# Fitting a minibinder to a DUF4085 domain-containing protein

A surface that mixes aromatic rings, charged side chains and exposed backbone poses a chemical problem: a partner must cover the nonpolar groups while compensating the polar ones for the water they lose. Our target, a DUF4085 domain-containing protein from Ruminiclostridium cellobioparum, presents such a surface to a 76-residue helical minibinder. All structures and binding effects described here are computed rather than measured.

Target sequence: MKYFTKKLWADIQNEKKYEETRDLWDNAVSEYHKQFEGLKSRLPVDVYEIYKQYSLHDSRIVSLEAVNYSPIKRSNKSKRSNKSICVTLKISIDDNILIFEYKNVTDINFKYSVENQKFEDINDNLGYIGYDELTEKNKNYLMHEFLLSTGNTIEIIFKNVKVFLG

Starting binder: MSARRRRRLRRFARAVRRLAAEVLALPPPKSPRGRRQYRFLLRVLADMFADPERFSLYFGAAFLRRFRRVLRGLRR

Computed backbone of the complex, before any changes:
């Protein structure tokens, strides 16, 4: 996370730090939006518009699935894009499911830990999305990062993505 | 899709108005900690009213639940 760090998120919720942190938070919002507008040419138009119209803040992850298509039988010509790992992320938002399908995935990082959580909270182990960031990794790849209310993180590095409602 | 975003903004606005009513119903606390918490709630409310679109995107219901916890502490 480059803009919405764990520290920024904790500090903006802290009554002792809110006043000094508010300007930093406003700058993070503005700089992220500016950076995201710069991704318009890197994304399909429908992906850009859907992502721009939805805030993932407070939404909940339903599933994260990675599929290795390399050993799976294929049709004779569409297989180049299907030879890599594909990731599907489903997010519950306003009684709907928003689906991200990442293709040409090079990195999947899911840091999950229930350390120090109460057992009675086990049913909410992923909590909700605090912030997500869609950024440029390099000229050929994008990165989508998630910071969860539990402190868990998800990072996906990919070349192509589709987004739609399920 | 813009209809979904408008619904989110209306829901946020209702939650903010309810929180504002609860905060305004409290007498100002007398302890230094209570006064700091009260000023925090008032400042956040003022900011939410000034820029509801930004706050509905990045402060959401989870943050409002956090600030309600502070409010409950002030009622005690």
């Amino acid at each position: 996370m480059k803009y919405f760090t764990k520290k920024l998120w904790a500090d903006i919720q802290n009554e002792k730090k809110y006043e000094e942190t508010r300007d930093l938070w406003d700058n993070a919002v503005s700089e992220y939006h500016k950076q995201f507008e710069g991704l318009k040419s890197r994304l399909p138009v429908d992906v850009y518009e859907i992502y721009k119209q939805y805030s993932l803040h407070d939404s909940r992850i339903v599933s994260l699935e990675a599929v290795n298509y390399s050993p799976i039988k294929r049709s004779n010509k569409s297989k180049r894009s299907n030879k890599s790992i594909c990731v599907t992320l489903k997010i519950s938002i306003d009684d709907n499911i928003l689906i991200f399908e990442y293709k040409n995935v090079t990195d999947i990082n899911f840091k999950y830990s229930v350390e120090n959580q109460k057992f009675e909270d086990i049913n909410d182990n992923l909590g909700y999305i605090g912030y997500d960031e869609l950024t440029e990794k390099n000229k050929n790849y994008l990165m989508h990062e998630f910071l969860l209310s539990t402190g868990n993180t998800i990072e996906i590095i990919f070349k192509n993505v589709k987004v739609f409602l399920g | 899709m813009s209809a979904r975003r408008r619904r989110r903004l209306r829901r946020f606005a209702r939650a903010v108005r309810r929180l504002a009513a609860e905060v305004l119903a409290l007498p100002p606390p007398k302890s230094p900690r209570g006064r700091r918490q009260y000023r925090f709630l008032l400042r956040v409310l003022a900011d939410m009213f000034a820029d509801p679109e930004r706050f509905s995107l990045y402060f959401g219901a989870a943050f409002l639940r956090r600030f309600r916890r502070v409010l409950r502490g002030l009622r005690r």

Each mutant is built from and compared with the reference, the best design up to that point.

## Ala62 to Arg

Ala62, in binder helix 4, rests against target Tyr128. Our model suggests that arginine here enhances recognition of the target, and this mutant becomes the reference.

The longer side chain keeps that contact, lies against target Asp58 and forms a salt bridge with target Asp121. These gains probably outweigh repulsion from the target's nearby Arg60.

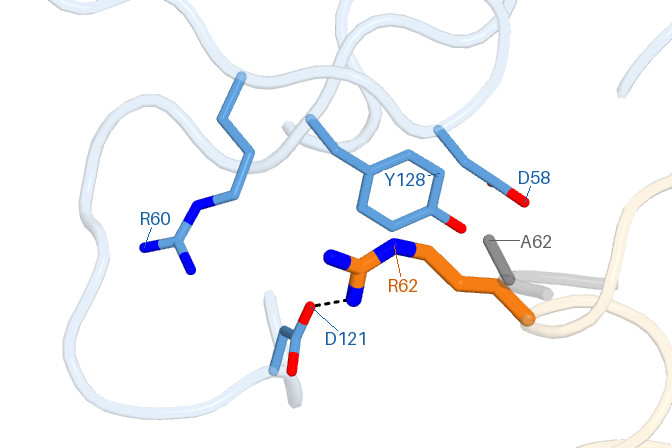
Ala62 to Arg, with the old side chain in gray, the new one in orange, and target Asp58, Arg60, Asp121 and Tyr128 in blue. These views use one predicted model apiece and draw its polar contacts as dashes; a bond that most other predictions lack is treated as absent in the text.

## Gly60 to Ser

Gly60, in the binder loop before helix 4, only grazes target His57 and Asp58. By the model's reckoning, the serine mutant is a far weaker binder than the reference, and glycine stays.

Serine presses against target Asp58, while binder Gln37 loses its hold on target Glu15. The loop may need a backbone conformation that favors glycine, or may lack room for a side chain.

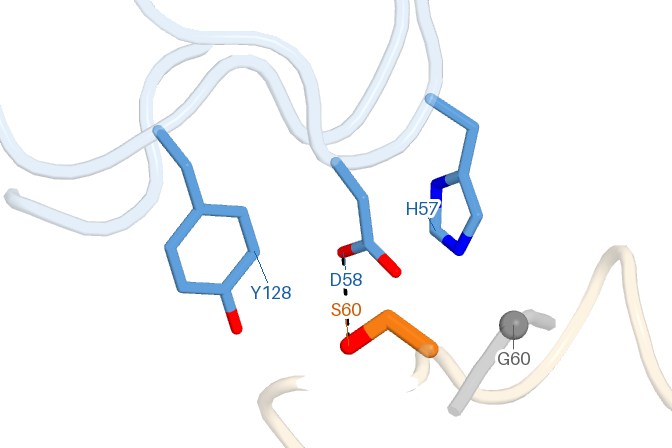
Gly60 to Ser beside target His57, Asp58 and Tyr128.

## Phe59 to Tyr, Ala61 to Arg and Arg62 to Ala

Phe59, in the same loop, contacts target Ile12 and Trp25. In helix 4, the Ala61 backbone hydrogen-bonds to target Asp58, and Arg62 pairs with target Asp121. Built from the reference, the triple mutant is predicted to be much the weaker binder and is set aside.

Tyr59 hydrogen-bonds to target Trp25 but leaves Ile12, Arg61 keeps the backbone bond, and Ala62 cannot form the salt bridge. Undoing the earlier gain probably explains part of the decline, though the contributions cannot be separated.

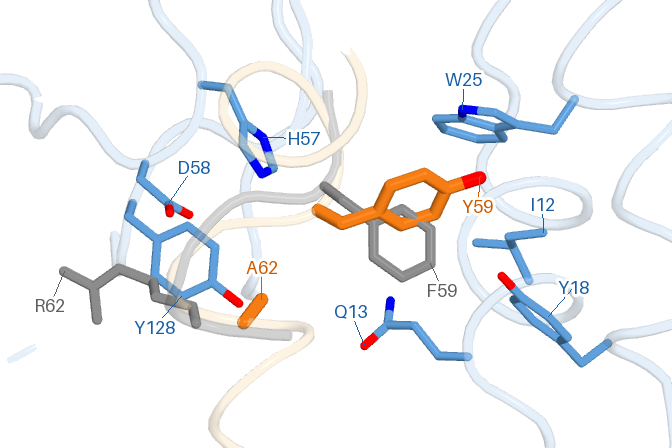
Phe59 to Tyr and Arg62 to Ala, with target residues including Ile12, Trp25, Asp58 and Tyr128.

## Phe59 to Asn

Besides touching target Ile12 and Trp25, binder Phe59 hydrogen-bonds through its backbone to target His57. According to the prediction, asparagine makes the binder far worse at holding the target, so phenylalanine remains.

The mutant cannot be placed reliably on the target, leaving its contacts unknown. A small polar amide is presumably a poor substitute for a ring on this nonpolar patch.

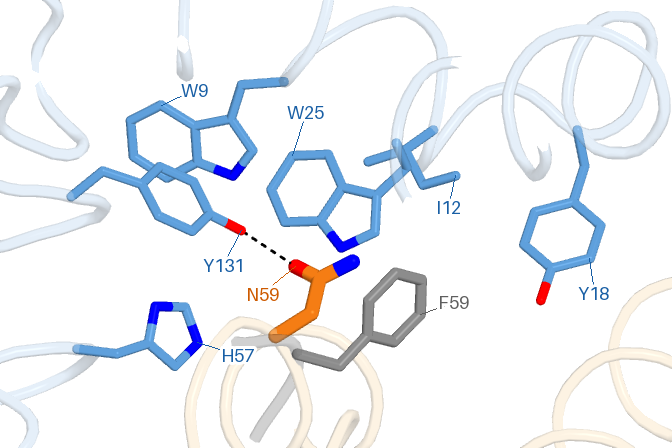
Phe59 to Asn, with target residues including Ile12, Tyr18, Trp25 and His57.

## Phe55 to Arg

Phe55, in binder helix 3, lies against target Trp25. Bearing arginine here, the binder is expected to bind less strongly, and the substitution is dropped.

Arg55 abandons the tryptophan for a salt bridge with target Asp26, while binder Arg54 loses its own bridge to that residue. The mutant seems to sacrifice aromatic packing merely to move a charge pair.

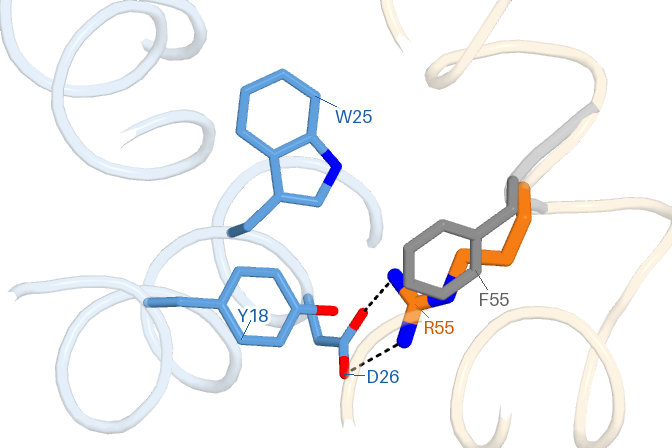
Phe55 to Arg beside target Tyr18, Trp25 and Asp26.

## Arg69 to Tyr

Arg69, in binder helix 4, forms a salt bridge with target Glu120. As far as predicted binding goes, tyrosine is highly detrimental, and the reference stands.

Tyr69 finds no lasting partner on the target. The likely cost is the lost charge pair, which a neutral ring cannot replace.

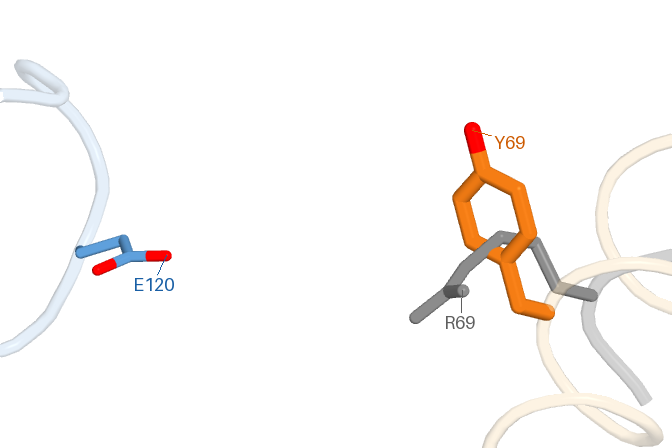
Arg69 to Tyr with target Glu120.

## Arg66 to Tyr

One helical turn earlier, binder Arg66 lies against target Gln13 and hydrogen-bonds to it. Our model suggests that tyrosine greatly hinders recognition of the target, so arginine is retained.

Tyr66 merely brushes target Gln13 and Glu15. Its rigid ring probably cannot position a hydrogen-bond donor as flexible arginine can.

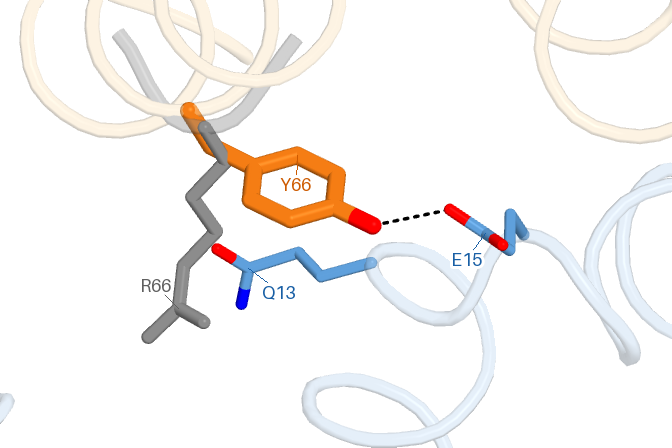
Arg66 to Tyr beside target Gln13 and Glu15.

## Tyr58 to Leu

Tyr58, in binder helix 3, nestles among target Phe4, Trp25, Val29, His33 and Tyr131, hydrogen-bonding to His33 and, through its backbone, to Tyr131. By the model's reckoning, the leucine mutant is far weaker than the reference and is discarded.

Leu58 keeps target Trp25 and picks up Ile12 and a backbone bond to His57, but loses the other partners. It appears too short to fill the ring's pocket.

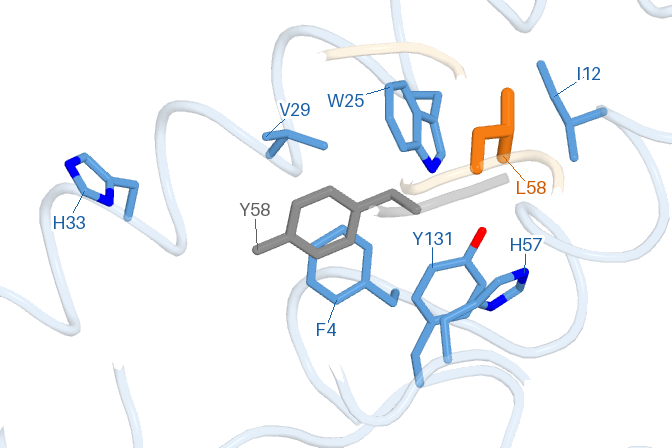
Tyr58 to Leu, with target residues including Phe4, Trp25, Val29, His33 and Tyr131.

## Arg54 to Lys, Phe55 to Trp and Phe63 to Gln

In binder helix 3, Arg54 touches target Trp25 and Val29, pairs with Asp26 and hydrogen-bonds to Ser30. Binder Phe55 also meets Trp25, while Phe63 in helix 4 contacts target Trp9, Ile12, Gln13 and His57. The triple mutant is computed to be the stronger binder and becomes the reference.

Lys54 preserves the packing and salt bridge, Trp55 spreads across target Ile12, Tyr18 and Trp25, and Gln63 hydrogen-bonds to target His57 and Tyr128. Broader aromatic coverage and new polar bonds may both help, but no single substitution can be credited.

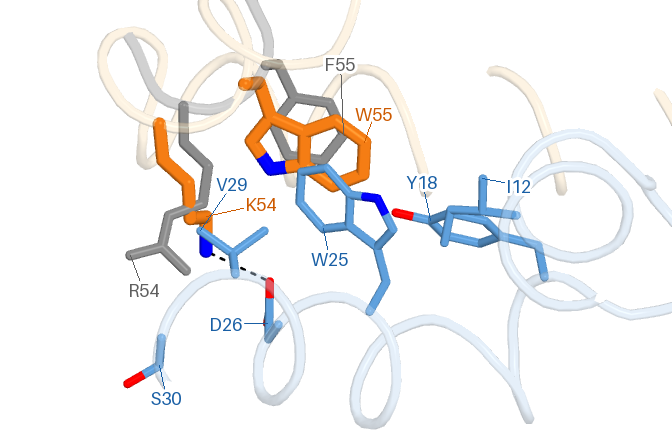
Arg54 to Lys and Phe55 to Trp, with target Ile12, Tyr18, Trp25, Asp26, Val29 and Ser30.

## Ser31 to Thr, Lys54 to Leu and Gly60 to Ser

Binder Ser31 occupies a loop without a stable target partner, Lys54 pairs with target Asp26, and Gly60 skims target His57 and Asp58. According to the prediction, these substitutions make the binder far worse at holding the target, and none is kept.

Thr31 remains unengaged, and Leu54 retains only target Val29. Ser60 hydrogen-bonds to target Asp58, but binder Ala61 loses its backbone bond there. Serine was damaging alone and probably contributes again, perhaps compounded by the lost salt bridge.

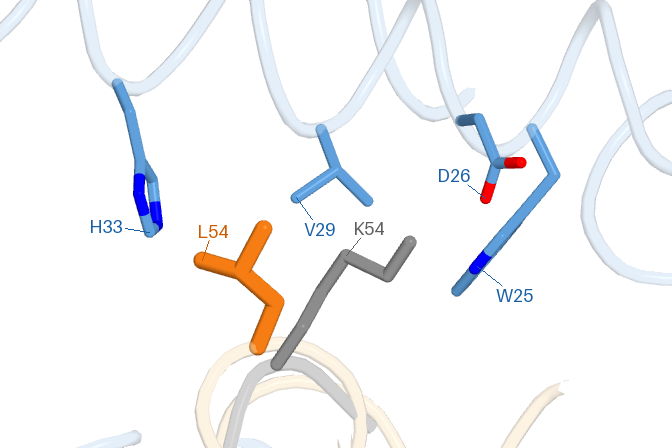
Lys54 to Leu beside target Trp25, Asp26, Val29 and His33.

## Lys54 to Leu, Ser56 to Val and Phe59 to Asn

Binder Lys54 engages target Trp25, Asp26 and Val29, while Ser56 in the same helix has no persistent contact. Phe59 now touches target Ile12, Gln13 and Trp25. Bearing all three substitutions, the binder is predicted to bind far less strongly, and the reference is unchanged.

No trustworthy arrangement of the complex emerges. Asn59 had the same effect alone, making it the likeliest cause.

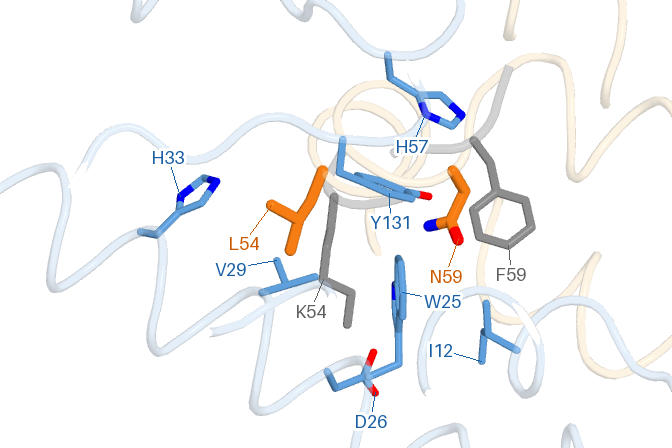
Phe59 to Asn and Lys54 to Leu, with target residues including Ile12, Trp25, Asp26 and Val29.

## Arg4 to Tyr

Arg4, in binder helix 1, leans on target Tyr54 and forms a salt bridge with target Asp94. For modelled binding, tyrosine is beneficial, and this mutant becomes the reference.

The ring contacts target Tyr54, Ser55, Ile93 and Asp94, and the residue hydrogen-bonds to the Ser55 backbone. Binder Ser2 and Arg5 also gain bonds to the target backbone. Better seating of helix 1 apparently outweighs losing both the salt bridge and the contact between binder Tyr58 and target His33.

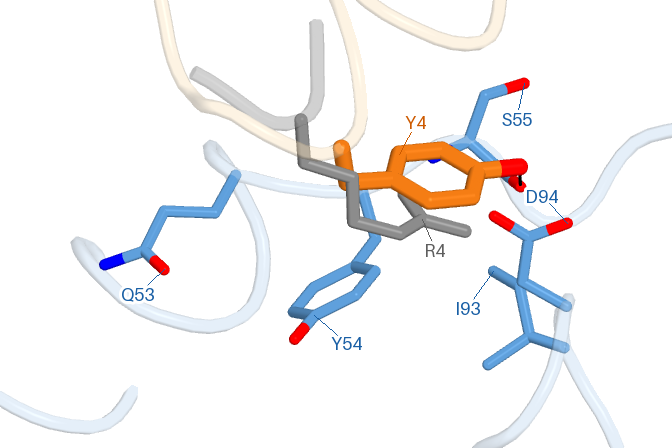
Arg4 to Tyr among target Gln53, Tyr54, Ser55, Ile93 and Asp94.

## Arg11 to Lys

Farther along helix 1, binder Arg11 pairs with target Asp94. Our model suggests that lysine does not appreciably affect recognition, and the reference keeps arginine.

Lys11 scarcely reaches the aspartate. This bridge may contribute little, or a new one between binder Arg36 and target Glu15 may compensate.

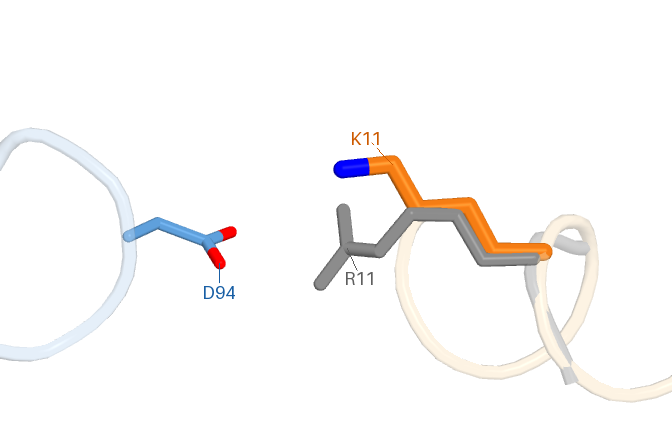
Arg11 to Lys with target Asp94.

## Tyr4 to Leu, Lys54 to Ile and Ala61 to Ser

Binder Tyr4 spans target Tyr54, Ser55, Ile93 and Asp94. Binder Lys54 pairs with target Asp26, and the Ala61 backbone bonds to target Asp58. By the model's reckoning, this mutant is weaker than the reference and is not adopted.

Leu4 loses target Ser55 and Ile93, Ile54 loses target Trp25 and Asp26, and Ser61 preserves the backbone bond. The losses at either position 4 or 54 could explain the decline.

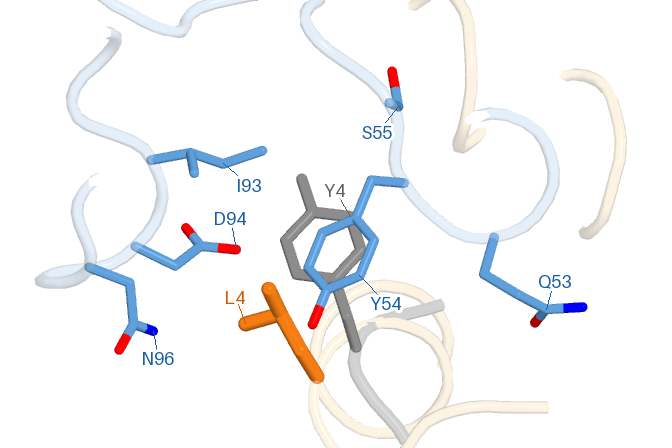
Tyr4 to Leu, with target residues including Tyr54, Ser55, Ile93 and Asp94.

## Ala61 to Arg

At the start of helix 4, binder Ala61 engages target Asp58 through its backbone alone. The arginine mutant is predicted to be about as strong as the reference, which stays in place.

Arg61 makes the same bond and adds no contact, suggesting that the side chain matters little here.

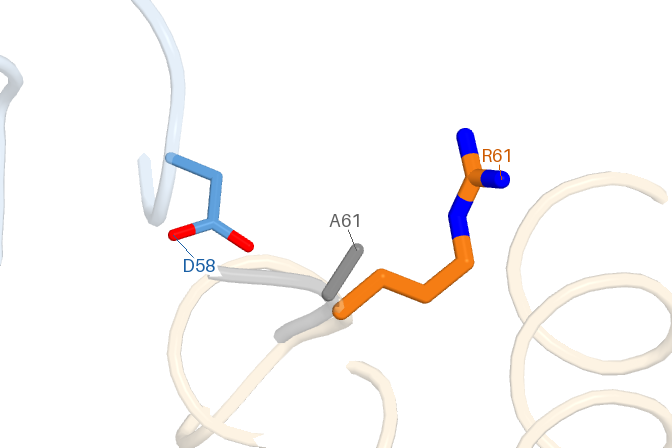
Ala61 to Arg with target Asp58.

## Phe40 to Trp, Lys54 to Leu and Ala61 to Arg

Phe40, in binder helix 2, covers target Gln13, Glu15 and Tyr18. Binder Lys54 and Ala61 engage target Asp26 and Asp58, respectively. According to the prediction, the combination makes the binder worse at holding the target, and it is dropped.

Trp40 and Arg61 keep their predecessors' partners, whereas Leu54 loses target Trp25 and Asp26. Since Arg61 was neutral alone, suspicion falls on leucine, although a cost from the bulkier Trp40 cannot be excluded.

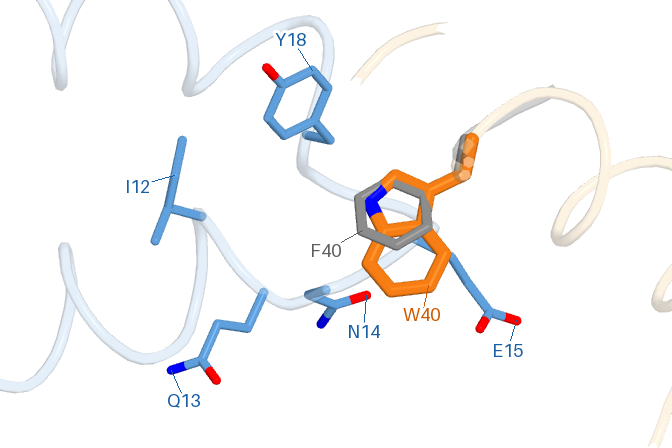
Phe40 to Trp beside target Ile12, Gln13, Asn14, Glu15 and Tyr18.

## Ala21 to Arg

Ala21, in binder helix 1, has no sustained contact with the target. Bearing arginine here, the binder is expected to bind with essentially unchanged strength, and alanine stays.

Arg21 likewise finds no partner, probably because it lies too far from the interface.

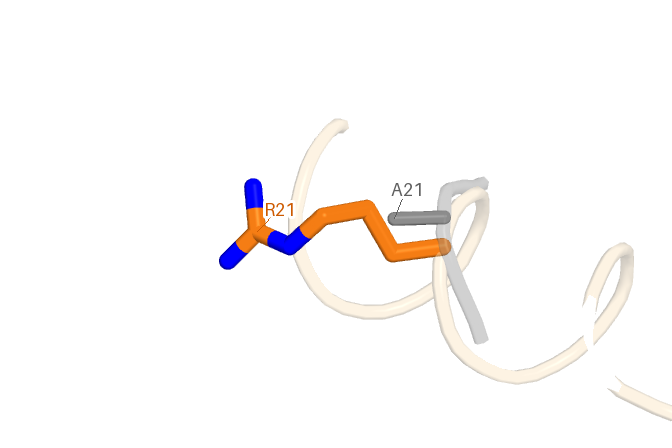
Ala21 to Arg, with no target residue near enough to be drawn.

## Leu57 to Phe

Leu57, in binder helix 3, touches target Ser55 and hydrogen-bonds to it through its own backbone. As far as computed binding goes, phenylalanine is roughly neutral and is not carried forward.

Phe57 keeps these contacts and adds target Tyr54, but binder Ser2 and Arg5 lose bonds to the target backbone. The gains and losses may cancel.

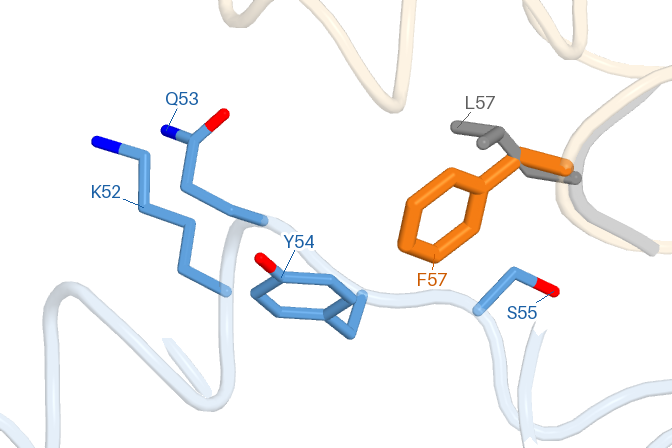
Leu57 to Phe beside target Lys52, Gln53, Tyr54 and Ser55.

## The resulting design

The best design overall combines Arg4 to Tyr, Arg54 to Lys, Phe55 to Trp, Ala62 to Arg and Phe63 to Gln. It is predicted to bind far better than the starting binder, and its interface is modelled with confidence.

Final sequence: MSAYRRRRLRRFARAVRRLAAEVLALPPPKSPRGRRQYRFLLRVLADMFADPEKWSLYFGARQLRRFRRVLRGLRR

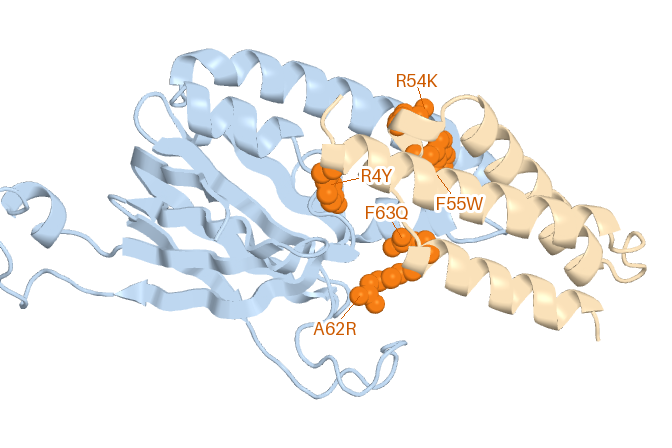
The final complex, with the target in pale blue, the binder in pale orange, and side chains that differ from the start as orange spheres.

## What this target wants from a binder

The predictions favor an aromatic center, with binder Trp55, Tyr58 and Phe59 covering the patch around target Ile12 and Trp25. They also favor tyrosine at binder position 4, where it combines packing with a hydrogen bond to the target backbone.

Around that center, they favor long basic side chains: binder Lys54 facing target Asp26, Arg62 facing target Asp58, Arg66 facing target Gln13, and Arg69 facing target Glu120. Binder Gln63 offers a polar partner to target His57, though its benefit, like that of Lys54 and Trp55, is seen only in combination.

Binder positions 11, 21, 57 and 61 tolerate the single substitutions tried. The predictions argue against serine in place of Gly60, tyrosine at 66 or 69, and removing the rings at 55, 58 or 59. Less certainly, because the evidence comes only from combined substitutions, they also disfavor an aliphatic residue at 54.